The target is the methanogen homoaconitase small subunit.

Target sequence: MALRIEGKVWRFPDNIDTDLIIPGKYLRTTDLSVFAAHAMEGIDPDFAKKVGKGDIIVSGRNFGCGSSREQAPLALKHAGVGCVVAESFARIFFRNAINVGLPIMEASVGCRTGDHAIVDIEAGTVACNGRVYHGTKLPDFLVEILADGGLVAHRRKESR

Starting minibinder sequence: PSPEEIFQAGKQEAYEFLRPLLKALRKSKNKIFRKYARSEIDDAIEKYGLSGKLEEVIEEIRAVLAQ

Folding the sequences together gives this model.
Amino acid sequence: MALRIEGKVWRFPDNIDTDLIIPGKYLRTTDLSVFAAHAMEGIDPDFAKKVGKGDIIVSGRNFGCGSSREQAPLALKHAGVGCVVAESFARIFFRNAINVGLPIMEASVGCRTGDHAIVDIEAGTVACNGRVYHGTKLPDFLVEILADGGLVAHRRKESR
Amino acid sequence: PSPEEIFQAGKQEAYEFLRPLLKALRKSKNKIFRKYARSEIDDAIEKYGLSGKLEEVIEEIRAVLAQ
Repeated sequence: MALRIEGKVWRFPDNIDTDLIIPGKYLRTTDLSVFAAHAMEGIDPDFAKKVGKGDIIVSGRNFGCGSSREQAPLALKHAGVGCVVAESFARIFFRNAINVGLPIMEASVGCRTGDHAIVDIEAGTVACNGRVYHGTKLPDFLVEILADGGLVAHRRKESR
Repeated sequence: PSPEEIFQAGKQEAYEFLRPLLKALRKSKNKIFRKYARSEIDDAIEKYGLSGKLEEVIEEIRAVLAQ
């Protein structure tokens, strides 16, 4: 049952870059609460106030393009976003999301903002509006990193 | 800790992660995993350079990714 996320959908368009996810002016601190409070501020100034724990971002192509900074997936995770489902991710954002423990899935889904969805990362599925969408399953190695909560926790577990 | 100690500790941590990654990569044809592995070695090279034990494991990963 690890990595089963259930929440409200927040839909965004293609090409959500890292400045839209976490504006650069907030990157001079290491305070996770600052990142969380301004998550998605570049495109929706009220997102961080309205997002609920376990909520799901659904987006199009190239989610996380631009900067290679871990602050972008950290902002989403600590704002309470349970996972991001996108048609595709920028390569570096994909890596950073896995490594900070933010679940992600590549899938094309028809959910709208306000819909309720269930995402099963291990099964590679999204259930929404009575329909099951099939995304790309992650290999077990990456699922294990996510289940451990990110790369730091994963490394400590793998001390052999 | 000194900057040099931080650098060497980080380099060792990168090596210790890339070893099991290489093992899992050899067992997988998954395209997403291969993209992830490429990003990991690119990051390690950028941060720590290409020398010592880190170079050895990165070159083995490169060989797997070239298949």

All structures and effects on binding described here are computed predictions that have not been tested by experiment.

## Step 1: A24L

Q: Ala24, in the binder's first helix, rests against the target's Phe141. What happens when A24L enlarges it?

A: Predicted binding is weaker, and the starting sequence remains the working design. The variant cannot be placed reliably on the target. Perhaps the space beside the aromatic ring fits a methyl group but is too tight for leucine.

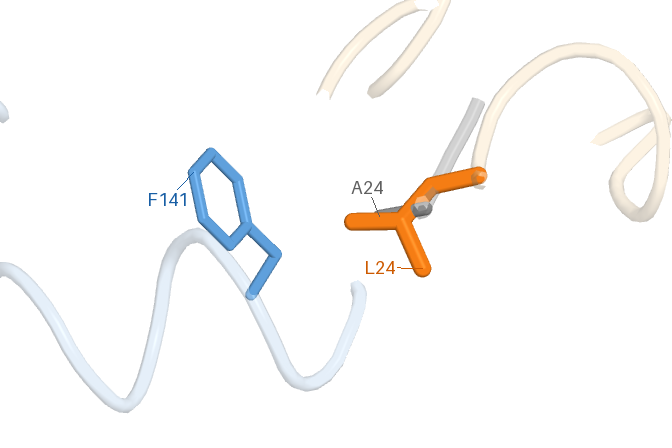
A24L beside target Phe141, with the old side chain in gray, the new one in orange and the target in blue. Each close-up shows one of several predicted models, with close polar atoms joined by dashes; only those that persist from model to model count as bonds in the text.

## Step 2: Y36A

Q: Tyr36, in the binder's second helix, contacts target Arg95, Ile98, Asn99 and Leu142, and hydrogen-bonds to Asn99. How does Y36A fare?

A: Predicted affinity decreases sharply, so tyrosine stays. No dependable binding arrangement emerges, probably because alanine supplies neither the broad ring surface nor the hydrogen-bonding hydroxyl.

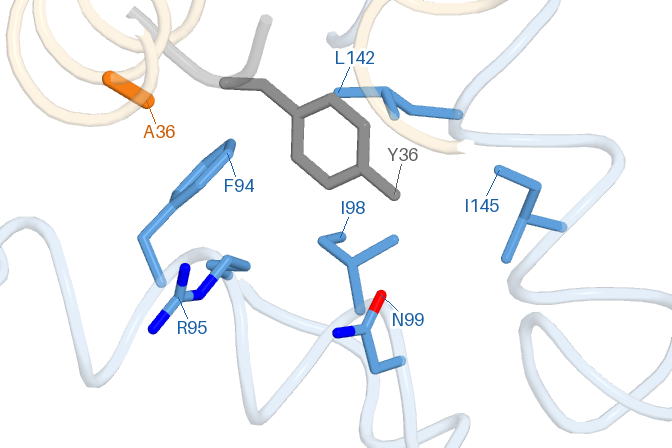
Y36A among target residues including Arg95, Ile98, Asn99 and Leu142.

## Step 3: F17Q

Q: The binder's Phe17 reaches from the first helix to target Phe141, Ile145 and Leu151. What follows from F17Q?

A: The variant is inferior by the score and is set aside. Its position on the target is uncertain, but a polar amide is likely a poor partner for these hydrophobic side chains.

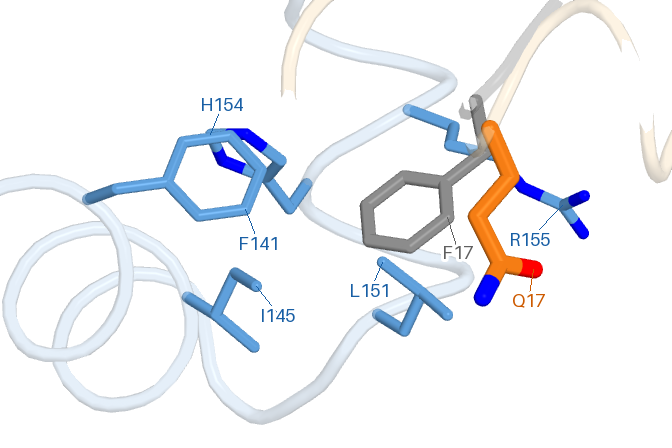
F17Q with target Phe141, Ile145, Leu151, His154 and Arg155.

## Step 4: E40Q

Q: Glu40, in the binder's second helix, lies against target Arg95 in a salt bridge and hydrogen-bonds to target Asn99. What does E40Q do?

A: Predicted affinity is lower, and glutamate is retained. The modelled complex is too uncertain to show new contacts. Since glutamine has much the same shape, loss of the charge facing the arginine is a plausible cause.

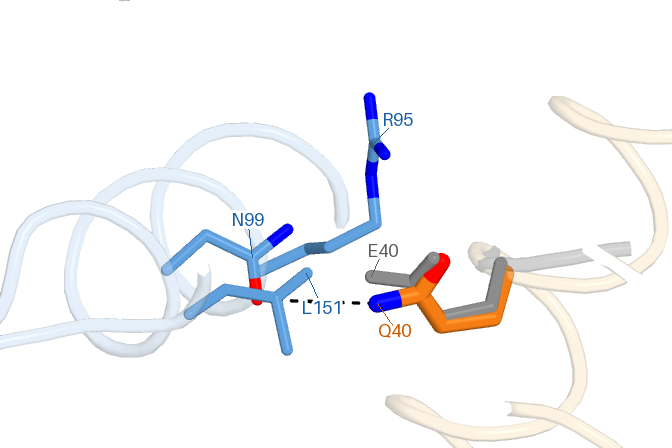
E40Q near target Arg95, Asn99 and Leu151.

## Step 5: R38P

Q: The binder's Arg38, in the second helix, only grazes target Arg91. What should we expect of R38P?

A: Predicted binding is much weaker, and the substitution is dropped. The variant has no well-defined placement. Proline lacks the backbone amide hydrogen that a helix uses, so it probably distorts the segment carrying binder Tyr36 and Glu40.

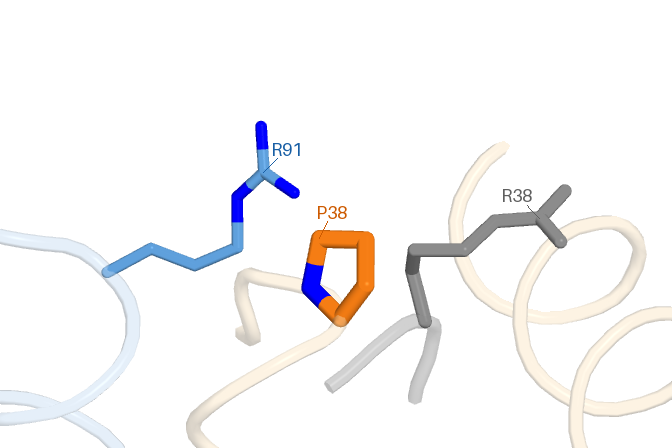
R38P laid onto the earlier design's pose, near target Arg91.

## Step 6: F33L

Q: Phe33, early in the binder's second helix, sits against target Pro139, Phe141 and Leu142. How does the substitution F33L compare?

A: Predicted affinity increases greatly, and this variant becomes the working design. Leu33 keeps the same partners, while binder Ile32 gains contact with target Pro139 and binder Ser39 loses its packing against target Arg91. The smaller, still hydrophobic leucine may let this end of the helix settle more comfortably.

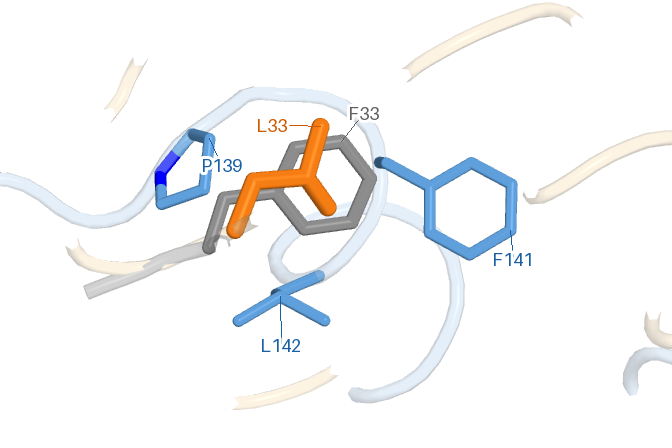
F33L against target Pro139, Phe141 and Leu142.

## Step 7: N30D

Q: Asn30, in the loop between the binder's first two helices, touches target Pro139. Does N30D make a difference?

A: Predicted binding is essentially unchanged, and the working design keeps asparagine. Asp30 still touches the proline, suggesting that a short polar side chain serves here with or without a negative charge.

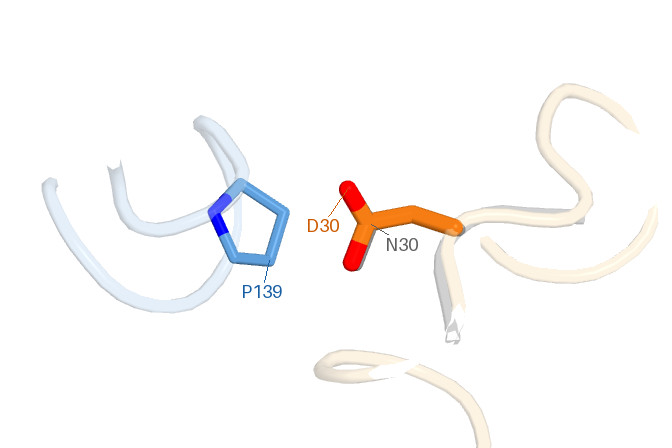
N30D next to target Pro139.

## Step 8: L21G

Q: Leu21, in the binder's first helix, leans on target Phe141. What comes of L21G?

A: The modelled interface deteriorates severely, so leucine stays. No trustworthy bound arrangement is found. Glycine removes the hydrophobic side chain and makes the backbone more flexible, which probably costs both packing and helix stability.

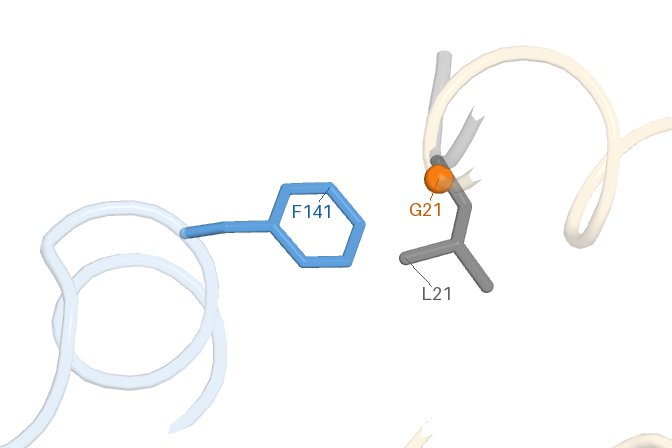
L21G beside target Phe141.

## Step 9: K47E

Q: Lys47, in the binder's second helix, puts a positive charge close to the target's positive Arg95. What happens when K47E reverses that charge?

A: Predicted affinity decreases, and lysine is kept. Glu47 makes no consistent contact with the target, so no steady salt bridge replaces the apparent repulsion. The contacts do not explain the decline.

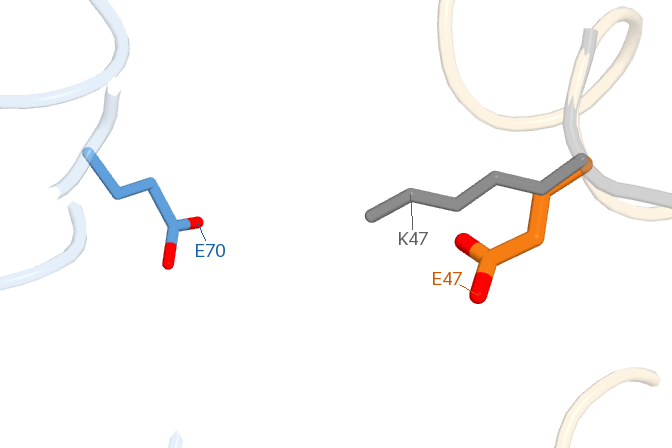
K47E with target Glu70.

## Step 10: R38Y

Q: Binder Arg38 still makes only a glancing contact with target Arg91. How does R38Y turn out?

A: By the score it is inferior to the working design, which keeps arginine. Tyr38 finds no lasting partner on the target. The cost may lie within the binder, since tyrosine favors a helix less than arginine does, and proline far less.

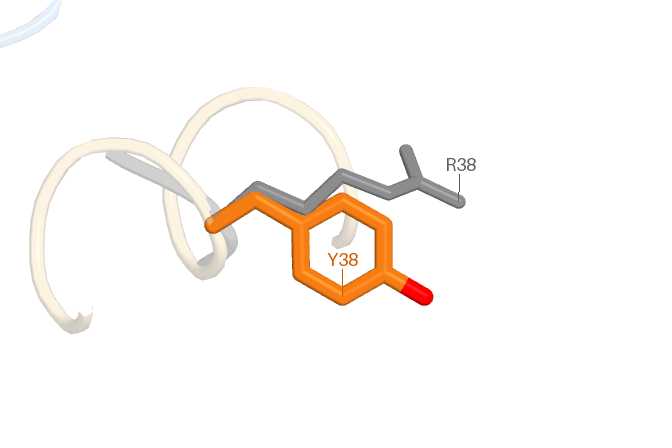
R38Y, with no target residue close enough to be drawn.

## Step 11: N30I

Q: Back in the binder's loop, where Asn30 meets target Pro139, what is the effect of N30I?

A: Predicted affinity is far lower, and the substitution is discarded. How this variant sits on the target is unclear. Asparagine and aspartate can both cap the start of a helix by hydrogen-bonding to its backbone, a possible role here that isoleucine cannot fill.

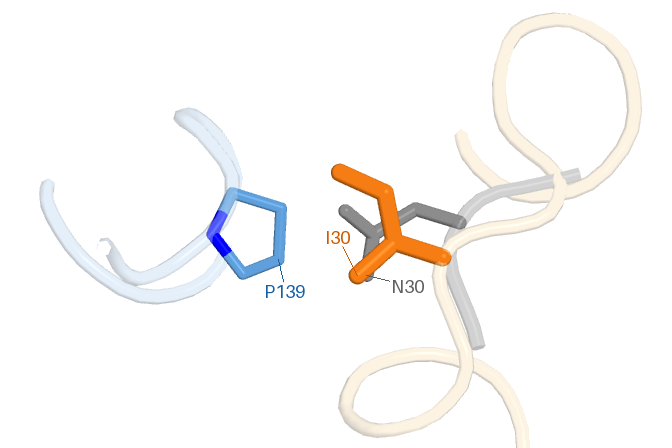
N30I next to target Pro139.

## Step 12: K35N

Q: Lys35, in the binder's second helix, lies along target Arg91. Where does K35N take the design?

A: Predicted binding is stronger, and K35N joins F33L in the working design. Asn35 only brushes the arginine. Removing a positive charge from beside another may be worth more than the contact given up.

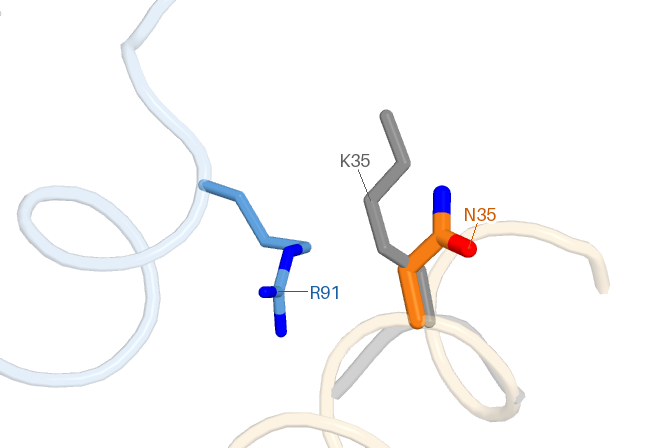
K35N beside target Arg91.

## Step 13: E40Q

Q: Binder Glu40 still forms its salt bridge with target Arg95 and its hydrogen bond with target Asn99. What does E40Q do with F33L and K35N in place?

A: This time predicted affinity holds about level, and glutamate stays. Gln40 loses the salt bridge but keeps the Arg95 contact and the Asn99 hydrogen bond. Elsewhere, target Arg155 switches its salt bridge from binder Glu13 to Glu16, and binder Ser39 loses a hydrogen bond to target Arg91. The contrast with step 4 suggests that the value of this charge depends on the rest of the interface.

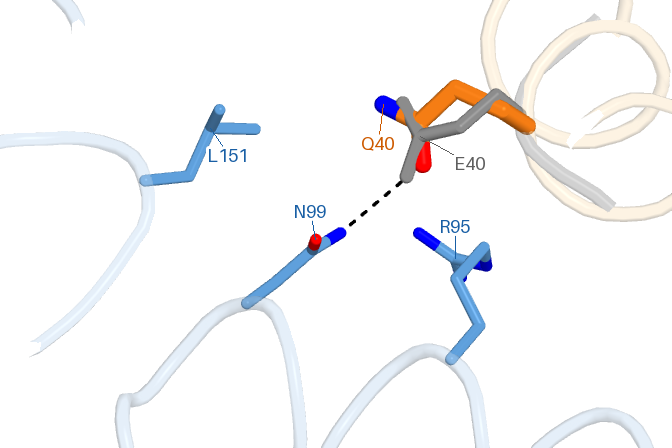
E40Q with target Arg95, Asn99 and Leu151.

## Step 14: S39V

Q: In the working design, Ser39 of the second helix hydrogen-bonds to target Arg91 and touches target Arg95. How does S39V fare?

A: The modelled interface improves, and S39V is carried forward. Val39 gives up the hydrogen bond but nestles against target Arg91, Ile92 and Arg95. Its methyl groups probably suit both the isoleucine and the hydrocarbon stems of the arginines.

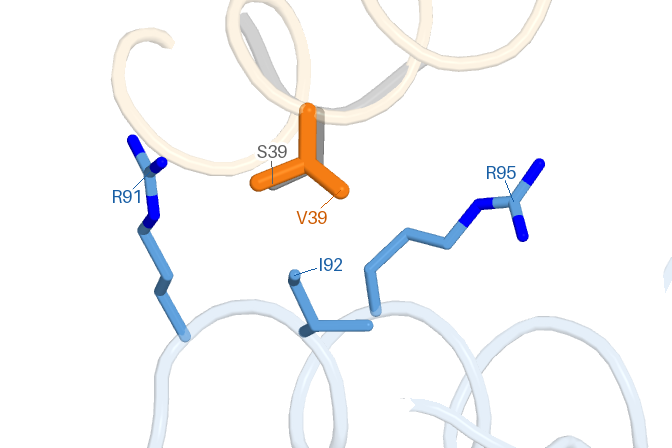
S39V among target Arg91, Ile92 and Arg95.

## Step 15: P20V

Q: Pro20, in the binder's first helix, scarcely reaches target Phe141. What results from P20V?

A: Predicted binding is about the same, so proline remains. Val20 makes fuller contact with Phe141, while binder Ile32 loses contact with target Thr136. The gain and the loss may cancel.

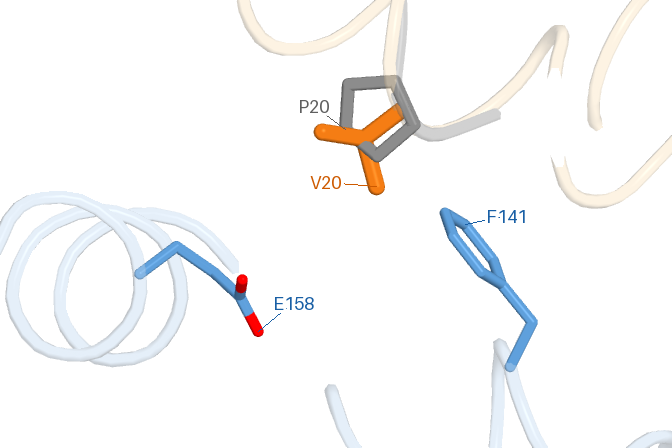
P20V near target Phe141 and Glu158.

## Step 16: I32K

Q: Ile32, near the start of the binder's second helix, contacts target Phe94, Thr136 and Pro139. What does I32K bring?

A: The variant is far inferior by the score, and isoleucine is retained. No reliable picture of the complex emerges. Lysine probably pays heavily for bringing a charge into this largely nonpolar patch.

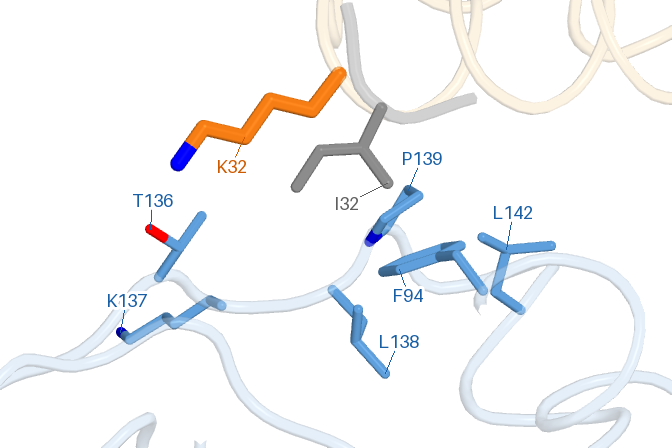
I32K laid onto the earlier design's pose, with target residues including Phe94, Thr136, Leu138 and Pro139.

## Step 17: P20I

Q: Binder Pro20 still has its faint contact with target Phe141. What happens with P20I?

A: There is no appreciable change in predicted affinity, and the working design stands. Ile20 reaches target Phe141 and Glu158, but binder Ile32 again parts from target Thr136. As with valine, extra contact here seems to bring no net benefit.

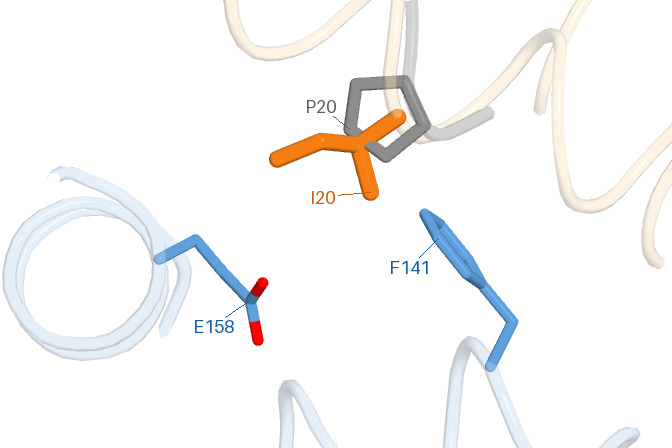
P20I near target Phe141 and Glu158.

## Step 18: N30F

Q: What if N30F replaces the binder's loop residue Asn30, which touches target Pro139, with an aromatic ring?

A: Predicted binding is much weaker, and asparagine stays. Phe30 still meets the proline, but the first helix's contacts change. Binder Phe17 loses target Phe141 and Ile145. Target Arg155 loses its salt bridge with binder Glu13, gaining a backbone hydrogen bond with binder Phe17 and a contact with binder Pro20. Like isoleucine, phenylalanine may upset a loop that prefers a short polar residue, here apparently shifting the neighboring helix.

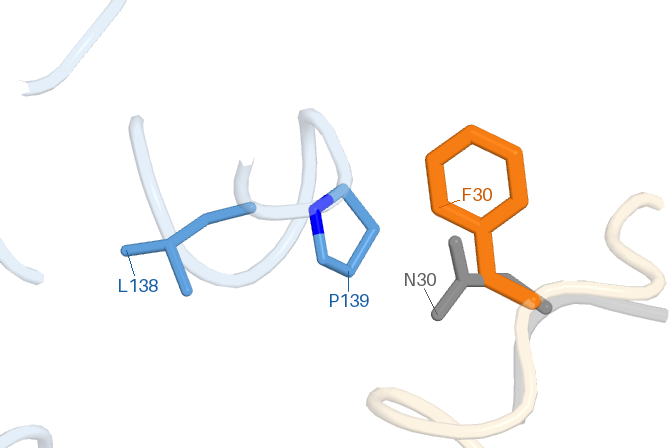
N30F beside target Leu138 and Pro139.

## What this target wants

The best design of the series carries F33L, K35N and S39V. Its predicted binding is far stronger than that of the start, and its interface is modelled with confidence.

Final sequence: PSPEEIFQAGKQEAYEFLRPLLKALRKSKNKILRNYARVEIDDAIEKYGLSGKLEEVIEEIRAVLAQ

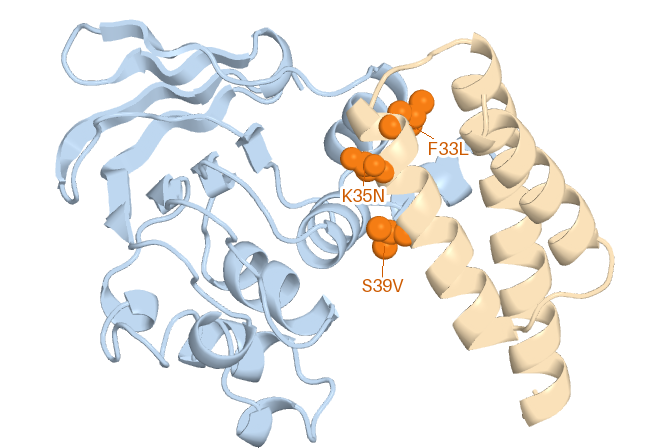
The whole final complex, with the target in pale blue, the binder in pale orange and the side chains that differ from the start as orange spheres.

The predictions favor hydrophobic side chains of suitable size around the target's Phe141: binder Phe17, Leu21 and a small Ala24 from the first helix, and leucine over phenylalanine at position 33 in the second. They also favor a nonpolar binder Ile32 against target Phe94 and Pro139, and binder Tyr36 for its broad contact and its hydrogen bond to target Asn99.

Near the target's Arg91 and Arg95, the preferred binder residues are a neutral Asn35 and a compact, hydrophobic Val39. Binder Glu40 and Asp43 pair with target Arg95, and binder Glu13 with target Arg155. Of these acids, only Glu40 is varied, and its charge appears to matter in one background but not the other.

The predictions argue against stripping binder Leu21 or Tyr36 of their bulk, placing glutamine at 17 or lysine at 32, enlarging 24 to leucine, or reversing the charge at 47. Residues that seem to support the binder's own shape count too: position 30 does best short and polar, and position 38 prefers arginine to tyrosine and especially to proline.